Designing a minibinder against a DUF3368 domain protein

The target is a DUF3368 domain-containing protein from Gammaproteobacteria.

Target sequence: MTNKPGKIVISDTTAITYLSQINAIGLLKSLFKTIYIPEAVYHELTRQGDHIGGSKEVKNLPWIKVKKMHSYDEYSKKFKKKLDPGESQAIGLAMHMNADLLIIDELDGRWEAKNQGIRITGMLGIFKMAKERNIIPAVAPYLNKLRLTNFKISPALYRTVLEDVGEAGKTKKA

Starting binder sequence: MTFEELLRKFLKFVEEVKKFGSKITNVRVELEDGKLYVVILPRDEDGFFLDPPLELEAKGITEEEFEEIKRKVLEMVKQ

Predicted structure:
């Protein structure tokens, strides 16, 4: 990132929650400097108290910015499928801001974002980007921590990601 | 689900991934604990586009049927 304006990166709930749980939320700052979340994502993260992964971070980290807008219905009426409020607002915000990237992991939300022409990544893409940019030396330790959470990673996906990043010899059989 | 229905579902999945113009960096077709998996890791310029695996219960699939699905999926990816 040289003389260009900073990228506009928007996140749904999942990445914030699970990166918080594995003590890796700082990867988002290292990769993107600033991320934006819609009010629905903020509310979802903060509603049930600070024990929820990501709650303290969205309240306290100045580089996670909450964006309010009044036009979500104008965007969501174009969707092929009704989505959860966090997903719906994240996609609507990405359309409104002409976001460079949306961080989203749920299948229906990912396909809807692609339908709207939004560039997307997910949790595993974050680890790959961090390795490619020399922010972390390896993906496998982060995948292993993530597997100890409720984030779902099939054995086939785990092996395929490690193979893709050149860490296949570090696989654990499931 | 019949073998032909399973094959059609997997080939449609590959077709949809290719329509989005993503580079495909890795494809796996595996049979594990009676479940058939296809994993495609498409990639774009700035990000890692990650689809969840398509998981179907494919009990009773013969080795020949699995190899046929694998061959056709890999063939379509190359096109």
């Amino acid at each position: 990132m040289t003389n260009k304006p900073g990228k506009i990166v928007i996140s749904d709930t999942t990445a914030i929650t699970y990166l918080s749980q594995i003590n890796a939320i700082g990867l988002l700052k290292s990769l993107f400097k600033t991320i934006y979340i819609p009010e629905a994502v903020y509310h979802e993260l903060t509603r049930q108290g600070d024990h929820i992964g990501g709650s303290k971070e969205v309240k306290n980290l100045p580089w996670i910015k909450v964006k309010k807008m009044h036009s979500y219905d104008e965007y969501s009426k174009k969707f092929k499928k009704k989505l959860d409020p966090g997903e719906s607002q994240a996609i609507g915000l990405a359309m409104h801001m002409n976001a460079d990237l949306l961080i989203i992991d749920e299948l229906d939300g990912r396909w809807e974002a692609k339908n709207q022409g939004i560039r997307i990544t997910g949790m595993l893409g974050i680890f790959k980007m961090a390795k490619e940019r020399n922010i972390i030396p390896a993906v496998a330790p982060y995948l292993n921590k993530l597997r100890l959470t409720n984030f779902k990673i099939s054995p086939a996906l785990y092996r395929t990601v490690l193979e893709d990043v050149g860490e296949a010899g570090k696989t654990k059989k499931a | 689900m019949t073998f032909e229905e399973l094959l059609r579902k997997f080939l449609k999945f590959v077709e949809e991934v290719k329509k989005f113009g993503s580079k495909i960096t890795n494809v796996r077709v595996e049979l594990e604990d009676g479940k058939l998996y296809v994993v495609i890791l498409p990639r774009d310029e700035d990000g890692f586009f990650l689809d969840p695996p398509l998981e179907l219960e494919a009990k009773g699939i013969t080795e020949e049927e699995f190899e046929e699905i694998k061959r056709k999926v890999l063939e379509m990816v190359k096109q």

All structures and outcomes here are computed predictions rather than measurements, so real binding may differ.

Trial 1. The substitution E16R changes a glutamate in the binder's first helix that has no stable contact with the target. The variant scores far above the starting design and becomes the running best. R16 lies against the target's W111, and the pose shifts, giving the binder's G47 and F49 backbone hydrogen bonds to target K128 and T121, respectively. A likely reason is that arginine's flat, positive end suits the face of a tryptophan ring, where a carboxylate finds little attraction.

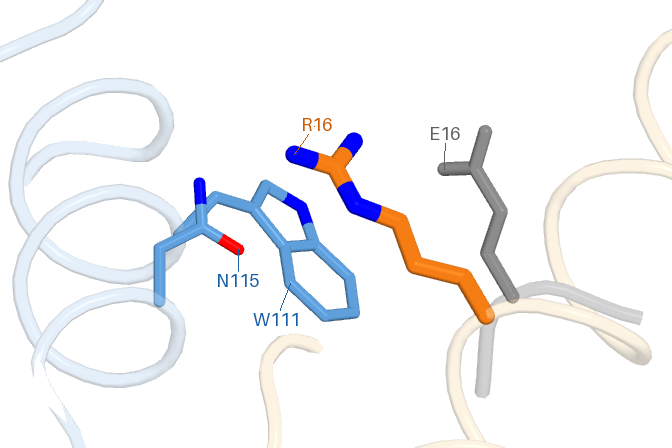
E16R beside target W111 and N115, with the old side chain in gray, the new one in orange and target residues in blue. Throughout, dashed lines are the polar contacts of just the one model drawn; the text counts only contacts that most of the models share.

Trial 2. D46E/F48I/F49Q/P52F alters the binder's third strand and the loop before it. In the running best, D46 has no lasting partner, F48 touches target M129 and E132, and P52 meets target L107, R110 and W111. F49 makes a backbone hydrogen bond to target T121 and rests on L124, G125, K128 and D164. The predicted effect is negative. E46 gains a salt bridge to target R119, I48 moves to target L101 and T121, and F52 keeps the proline's partners, but Q49 only grazes the surface. Losing the snug fit at position 49 may outweigh the gains.

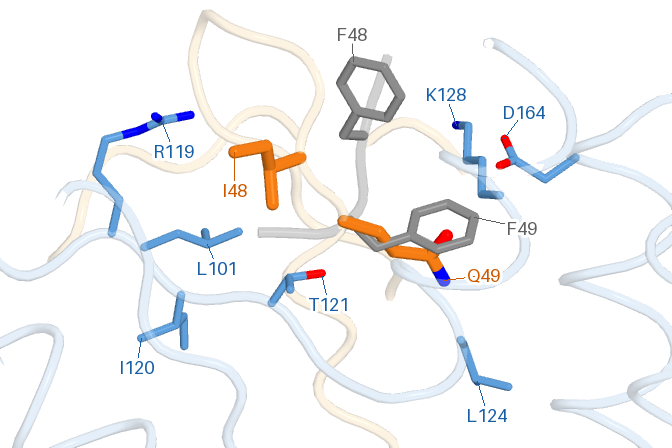
F49Q and F48I, with target residues including L101, T121, L124 and K128.

Trial 3. In F20Q/R28Y/E30D/P53Y, two of the replaced residues make nonpolar contacts: F20 with target W111 and K114, and P53 with target L157. On the first strand, R28 hydrogen bonds to target T160 and pairs with E163, while E30 pairs with target R159. This design scores far below the running best. It cannot be placed reliably on the target, so there are no new contacts to explain the drop.

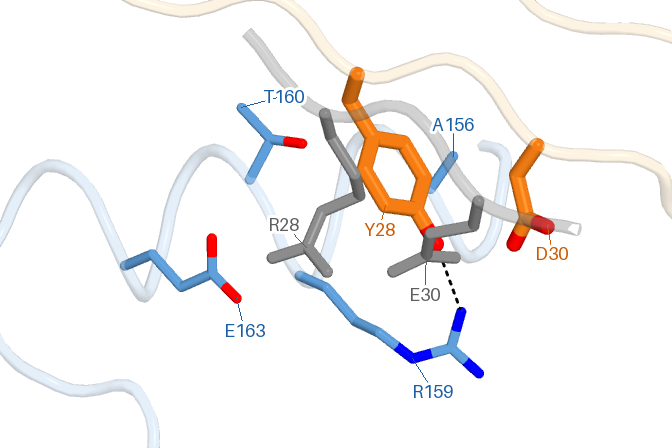
R28Y and E30D near target A156, R159, T160 and E163.

Trial 4. F13L/R28K/F49R/E55A replaces F13, which touches target W111, and E55, which hydrogen bonds to target S154 and touches L157. It also changes R28, the partner of target T160 and E163, and F49, which lies over target L124, G125 and K128. The predicted effect is strongly negative, and the binding pose is uncertain. Arginine at position 49 could be repelled by the target's K128, though any of the four substitutions may contribute.

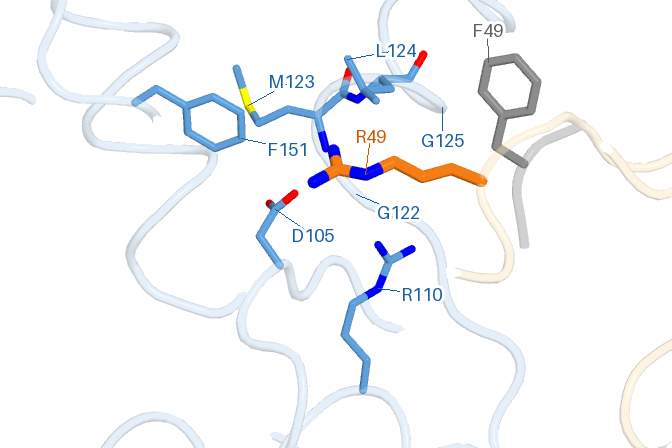
F49R laid onto the earlier design's pose, with target residues including R110, M123, L124 and G125.

Trial 5. P42L/F48I/F49P/P52W changes P42, which has no regular target contact, and three residues of the third strand. F48 lies against target M129 and E132, F49 against the patch around target G125, and P52 against target L107, R110 and W111. The result scores far above the running best, and all four substitutions are carried forward. W52 keeps the proline's partners and also reaches target K114 and I120. P49 preserves the backbone hydrogen bond to target T121 and fits against G125, K128 and M129, while I48 makes only light contact and L42 has no steady partner. The broad tryptophan ring may bury more surface and P49 may stiffen the backbone, but neither is tested alone.

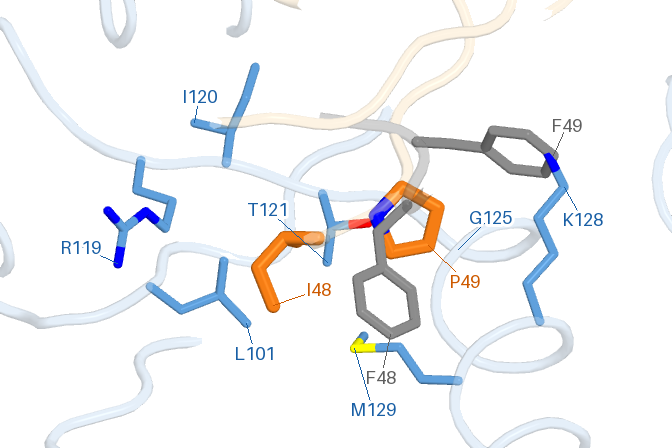
F49P and F48I, with target residues including T121, G125, K128 and M129.

Trial 6. E32D/L41T/D51L/E55Y spans all three strands. E32 forms a salt bridge with target R159, L41 covers target T160, V161 and D164, and E55 brushes target S154. D51 holds target R110 through a salt bridge and a backbone hydrogen bond, and also touches L124 and L157. The variant scores below the running best. The shorter D32 hardly reaches target R159, T41 retains only target D164, L51 keeps the backbone bond without the salt bridge, and Y55 skims target K152. Lost charge pairs and thinner nonpolar contact are both plausible causes.

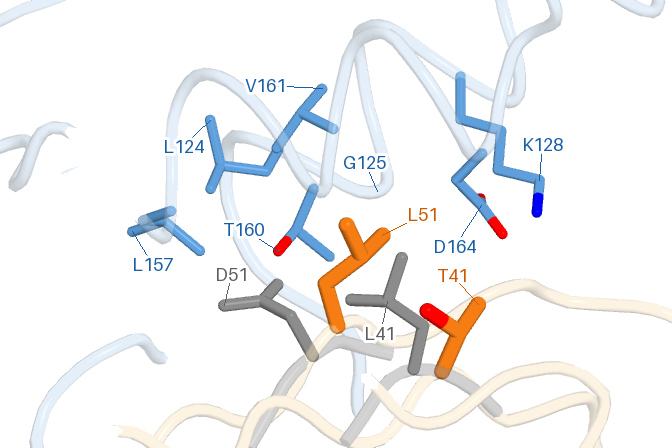
D51L and L41T, with target residues including L124, T160, V161 and D164.

Trial 7. T25Y/R28I/L41E/D51E replaces T25, which just reaches target D164, along with R28 at target T160 and E163, L41 over target V161, and D51 at target R110. The predicted effect is large and negative. The binder adopts a different pose, in which E51 hydrogen bonds to target S154, I28 has no stable partner, and Y25 and E41 make only glancing contact. A glutamate at position 41 would put negative charge beside the target's nonpolar V161 and acidic D164, which may help dislodge the earlier pose.

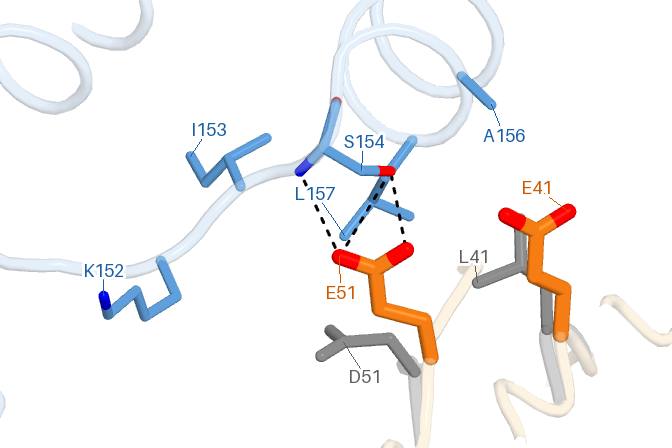
D51E and L41E, with the old binder laid onto the new pose, near target residues including S154, A156 and L157.

Trial 8. Y37W/D46Q/L50E/D51Y changes Y37, which rests on target S154, P155 and A156, and L50, which rests on target I120 and T121. It also removes the aspartates at 46 and 51 that pair with target R119 and R110. The design scores about level with the running best and is not kept. W37 and Q46 stay near the old partners, E50 forms a salt bridge with target K114, and Y51 keeps the backbone bond to target R110 while adding a hydrogen bond to D164. The new interactions may roughly repay the lost ones.

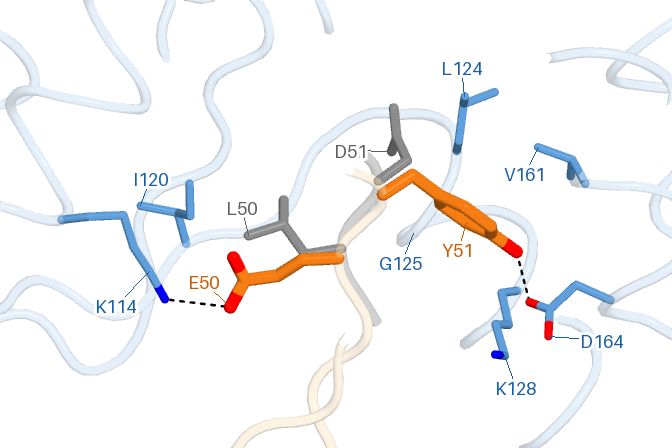
D51Y and L50E, with target residues including K114, I120, L124 and D164.

Trial 9. F20L replaces a phenylalanine in the first helix that leans on target W111 and K114. The predicted effect is neutral, so F20 stays. Leucine touches the same two residues, which suggests that a nonpolar side chain can serve here without an aromatic ring.

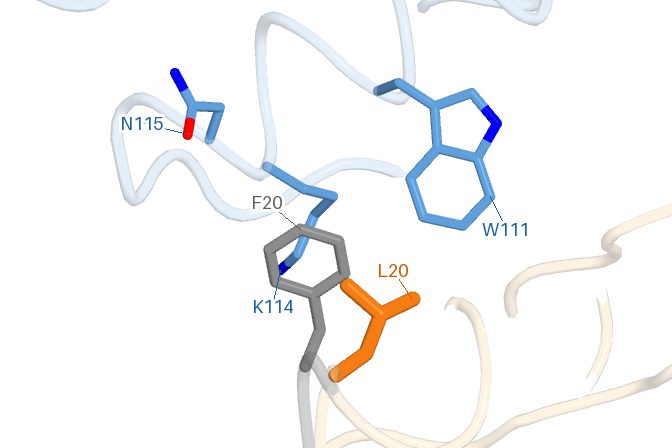
F20L beside target W111, K114 and N115.

Trial 10. D46E lengthens the loop aspartate that forms a salt bridge with target R119. The variant scores about the same as the running best, which is retained. E46 still touches that arginine but loses the salt bridge. As in trial 8, this charge pair seems dispensable, perhaps because the binder's D44 also pairs with target R119.

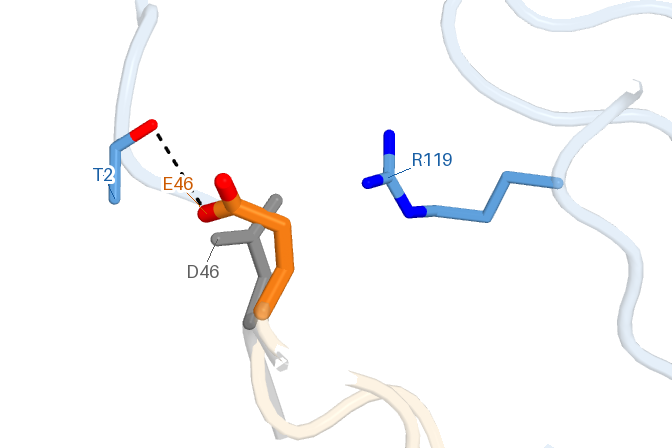
D46E with target T2 and R119.

Trial 11. N26H/R28N/E30D/P49Y alters a row on the first strand, where N26 touches target T160, R28 bonds to target T160 and E163, and E30 pairs with target R159. It also replaces P49, which sits against target G125, K128 and M129. This combination scores below the running best. H26 and Y49 add hydrogen bonds to target D164 and E132, and D30 keeps its salt bridge. However, N28 loses the pairing with target E163, and Y49 gives up target G125 and M129. Exposed hydrogen bonds compete with water, so they may be poor compensation.

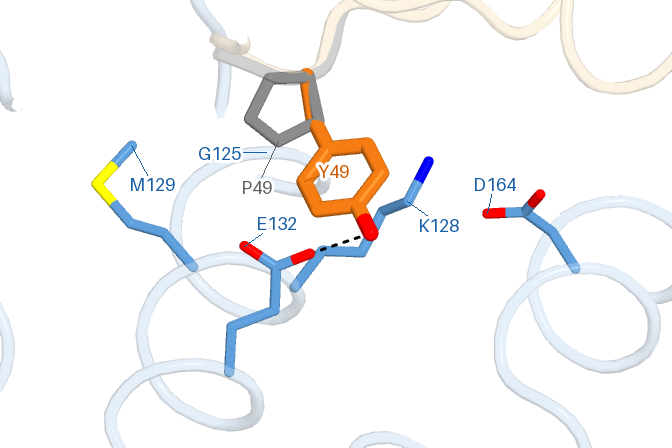
P49Y among target G125, K128, M129, E132 and D164.

Trial 12. F20W/T25K/D44W/I48L changes F20, which touches target W111 and K114, and D44, which pairs with target R119. T25 and I48 make only faint contacts, near target D164 and T121 respectively. The predicted effect is strongly negative. Both new tryptophans reach target I120, L48 meets target R119 and M129, and K25 remains peripheral. The salt bridge from position 44 is gone, as is the one between binder D51 and target R110. The added bulk may disturb a region better served by charge pairing.

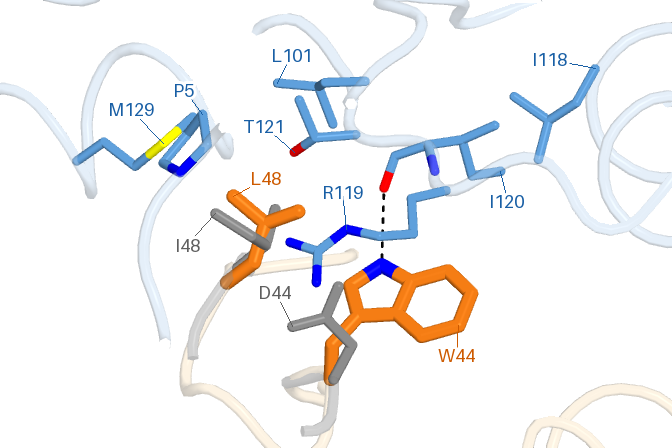
I48L and D44W, with target residues including R119, I120, T121 and M129.

Trial 13. E32R/D44F/E45L/L50P replaces three acidic residues: E32 pairs with target R159, D44 pairs with target R119, and E45 lightly touches that same arginine. The fourth residue, L50, lies on target I120 and T121. The variant falls far below the running best, and no dependable pose emerges. Stripping away acids that face arginines is a plausible cause, though a proline at 50 could also distort the strand.

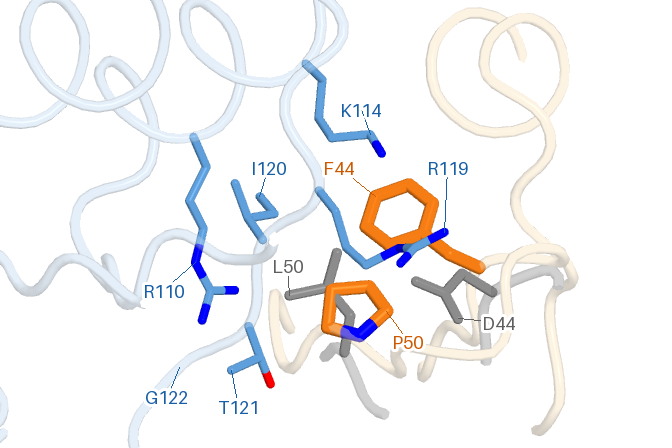
L50P and D44F laid onto the earlier design's pose, with target residues including R119, I120 and T121.

Trial 14. R28E/Y37H/R43Y/D44P changes Y37, which covers target S154 to A156, and the binder's R28, R43 and D44, which form salt bridges with target E163, E132 and R119, respectively. The predicted effect is sharply negative, with the binder's placement left unresolved. The substitutions remove the charge match in all three pairs, and E28 would face the acidic target E163, so poorer electrostatics is a reasonable guess.

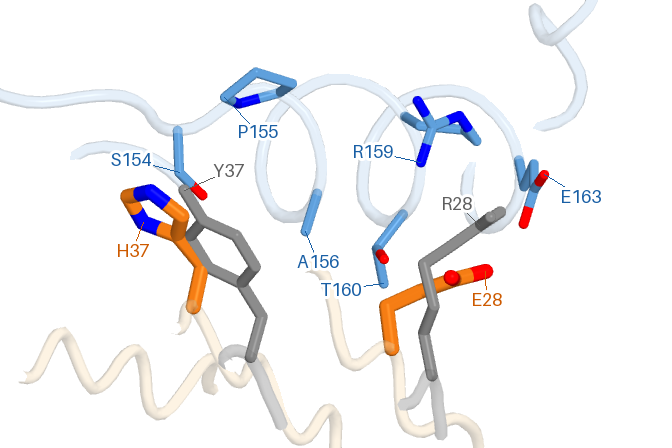
R28E and Y37H, with target residues including S154, A156, R159 and E163.

Trial 15. R16L replaces the helix arginine that lies against target W111. It scores below the running best. Leucine still touches the tryptophan, so contact alone does not explain the difference. Together with trial 1, this suggests that the position benefits from a positive charge against the aromatic ring, known as a cation–π interaction.

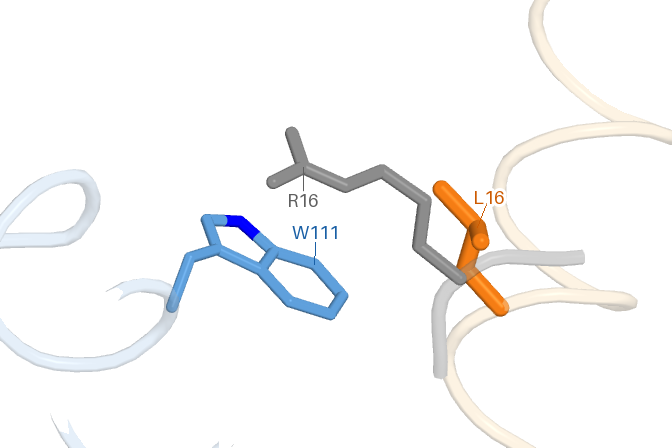
R16L beside target W111.

Trial 16. L36A trims a leucine on the second strand that has no persistent contact with the target. The prediction is essentially unchanged, and the substitution is not adopted. Alanine makes no steady contact either, consistent with a position that contributes little to the interface.

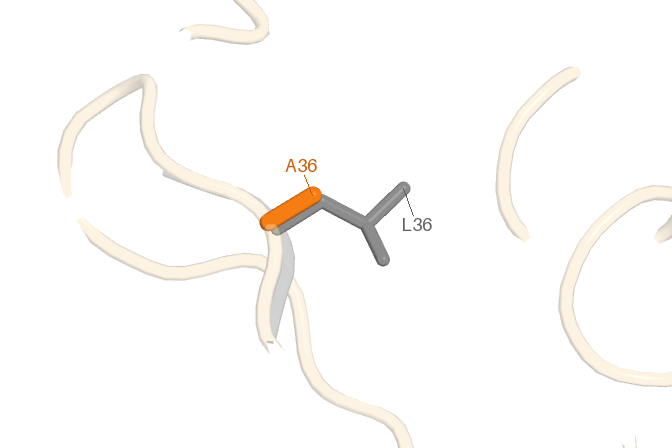
L36A, with no target residue close enough to be drawn.

Trial 17. P53E replaces a proline on the third strand that rests against target L157. The variant scores on a par with the running best, which stays in place. E53 hydrogen bonds to target S154 instead, apparently an even trade for the small nonpolar contact.

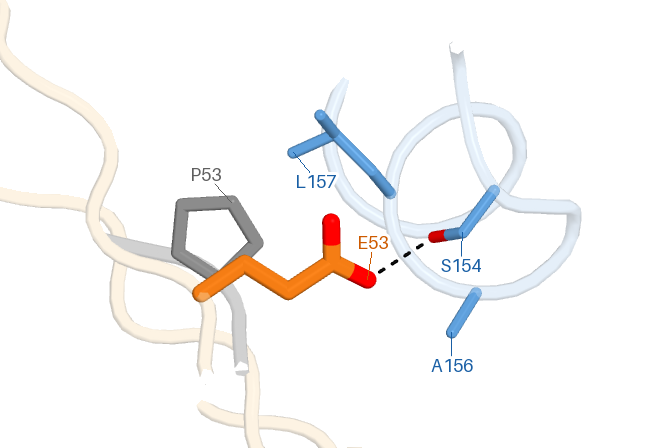
P53E near target S154, A156 and L157.

The best design overall is the one from trial 5, carrying E16R/P42L/F48I/F49P/P52W. It scores far above the starting design, and its interface is predicted with confidence.

Final binder sequence: MTFEELLRKFLKFVERVKKFGSKITNVRVELEDGKLYVVILLRDEDGIPLDWPLELEAKGITEEEFEEIKRKVLEMVKQ

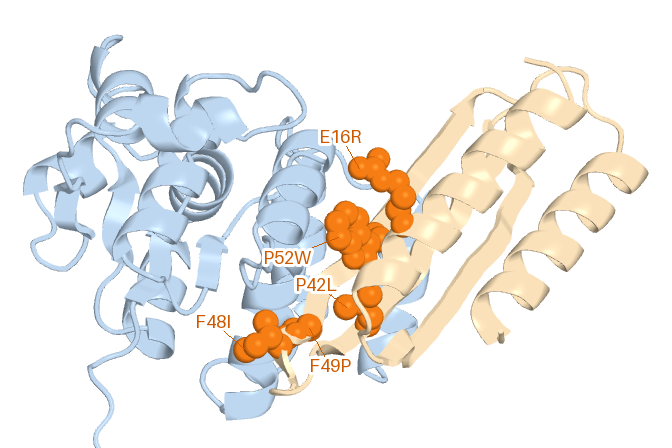
The whole final complex, with the target in pale blue, the binder in pale orange and side chains that differ from the start as orange spheres.

The predictions favor a binder that surrounds the target's W111. The clearest evidence is for arginine at binder position 16, which outscores both glutamate and leucine in single substitutions. The binder's F13, V17, F20 and W52 complete this cluster, with leucine serving about as well at 20. On the third strand, the favored combination includes proline at 49 and tryptophan at 52, with backbone hydrogen bonds from positions 49 and 51 to target T121 and R110.

Along the target helix from P155 to D164, the favored design offers aromatic or nonpolar side chains at 37, 39 and 41. Matched charges border the interface: binder R28 with target E163, binder E30 and E32 with target R159, binder R43 with target E132, and binder D44 with target R119. Positions 36, 46 and 53 tolerate the single substitutions tried, and 50 and 51 can change together when new contacts replace the old.

The predictions argue against removing or reversing several of those charges at once, making position 41 polar, or putting a long polar side chain at 49. Every variant that replaces the binder's R28, L41 or D44 scores lower, although each carries other substitutions that may share the blame.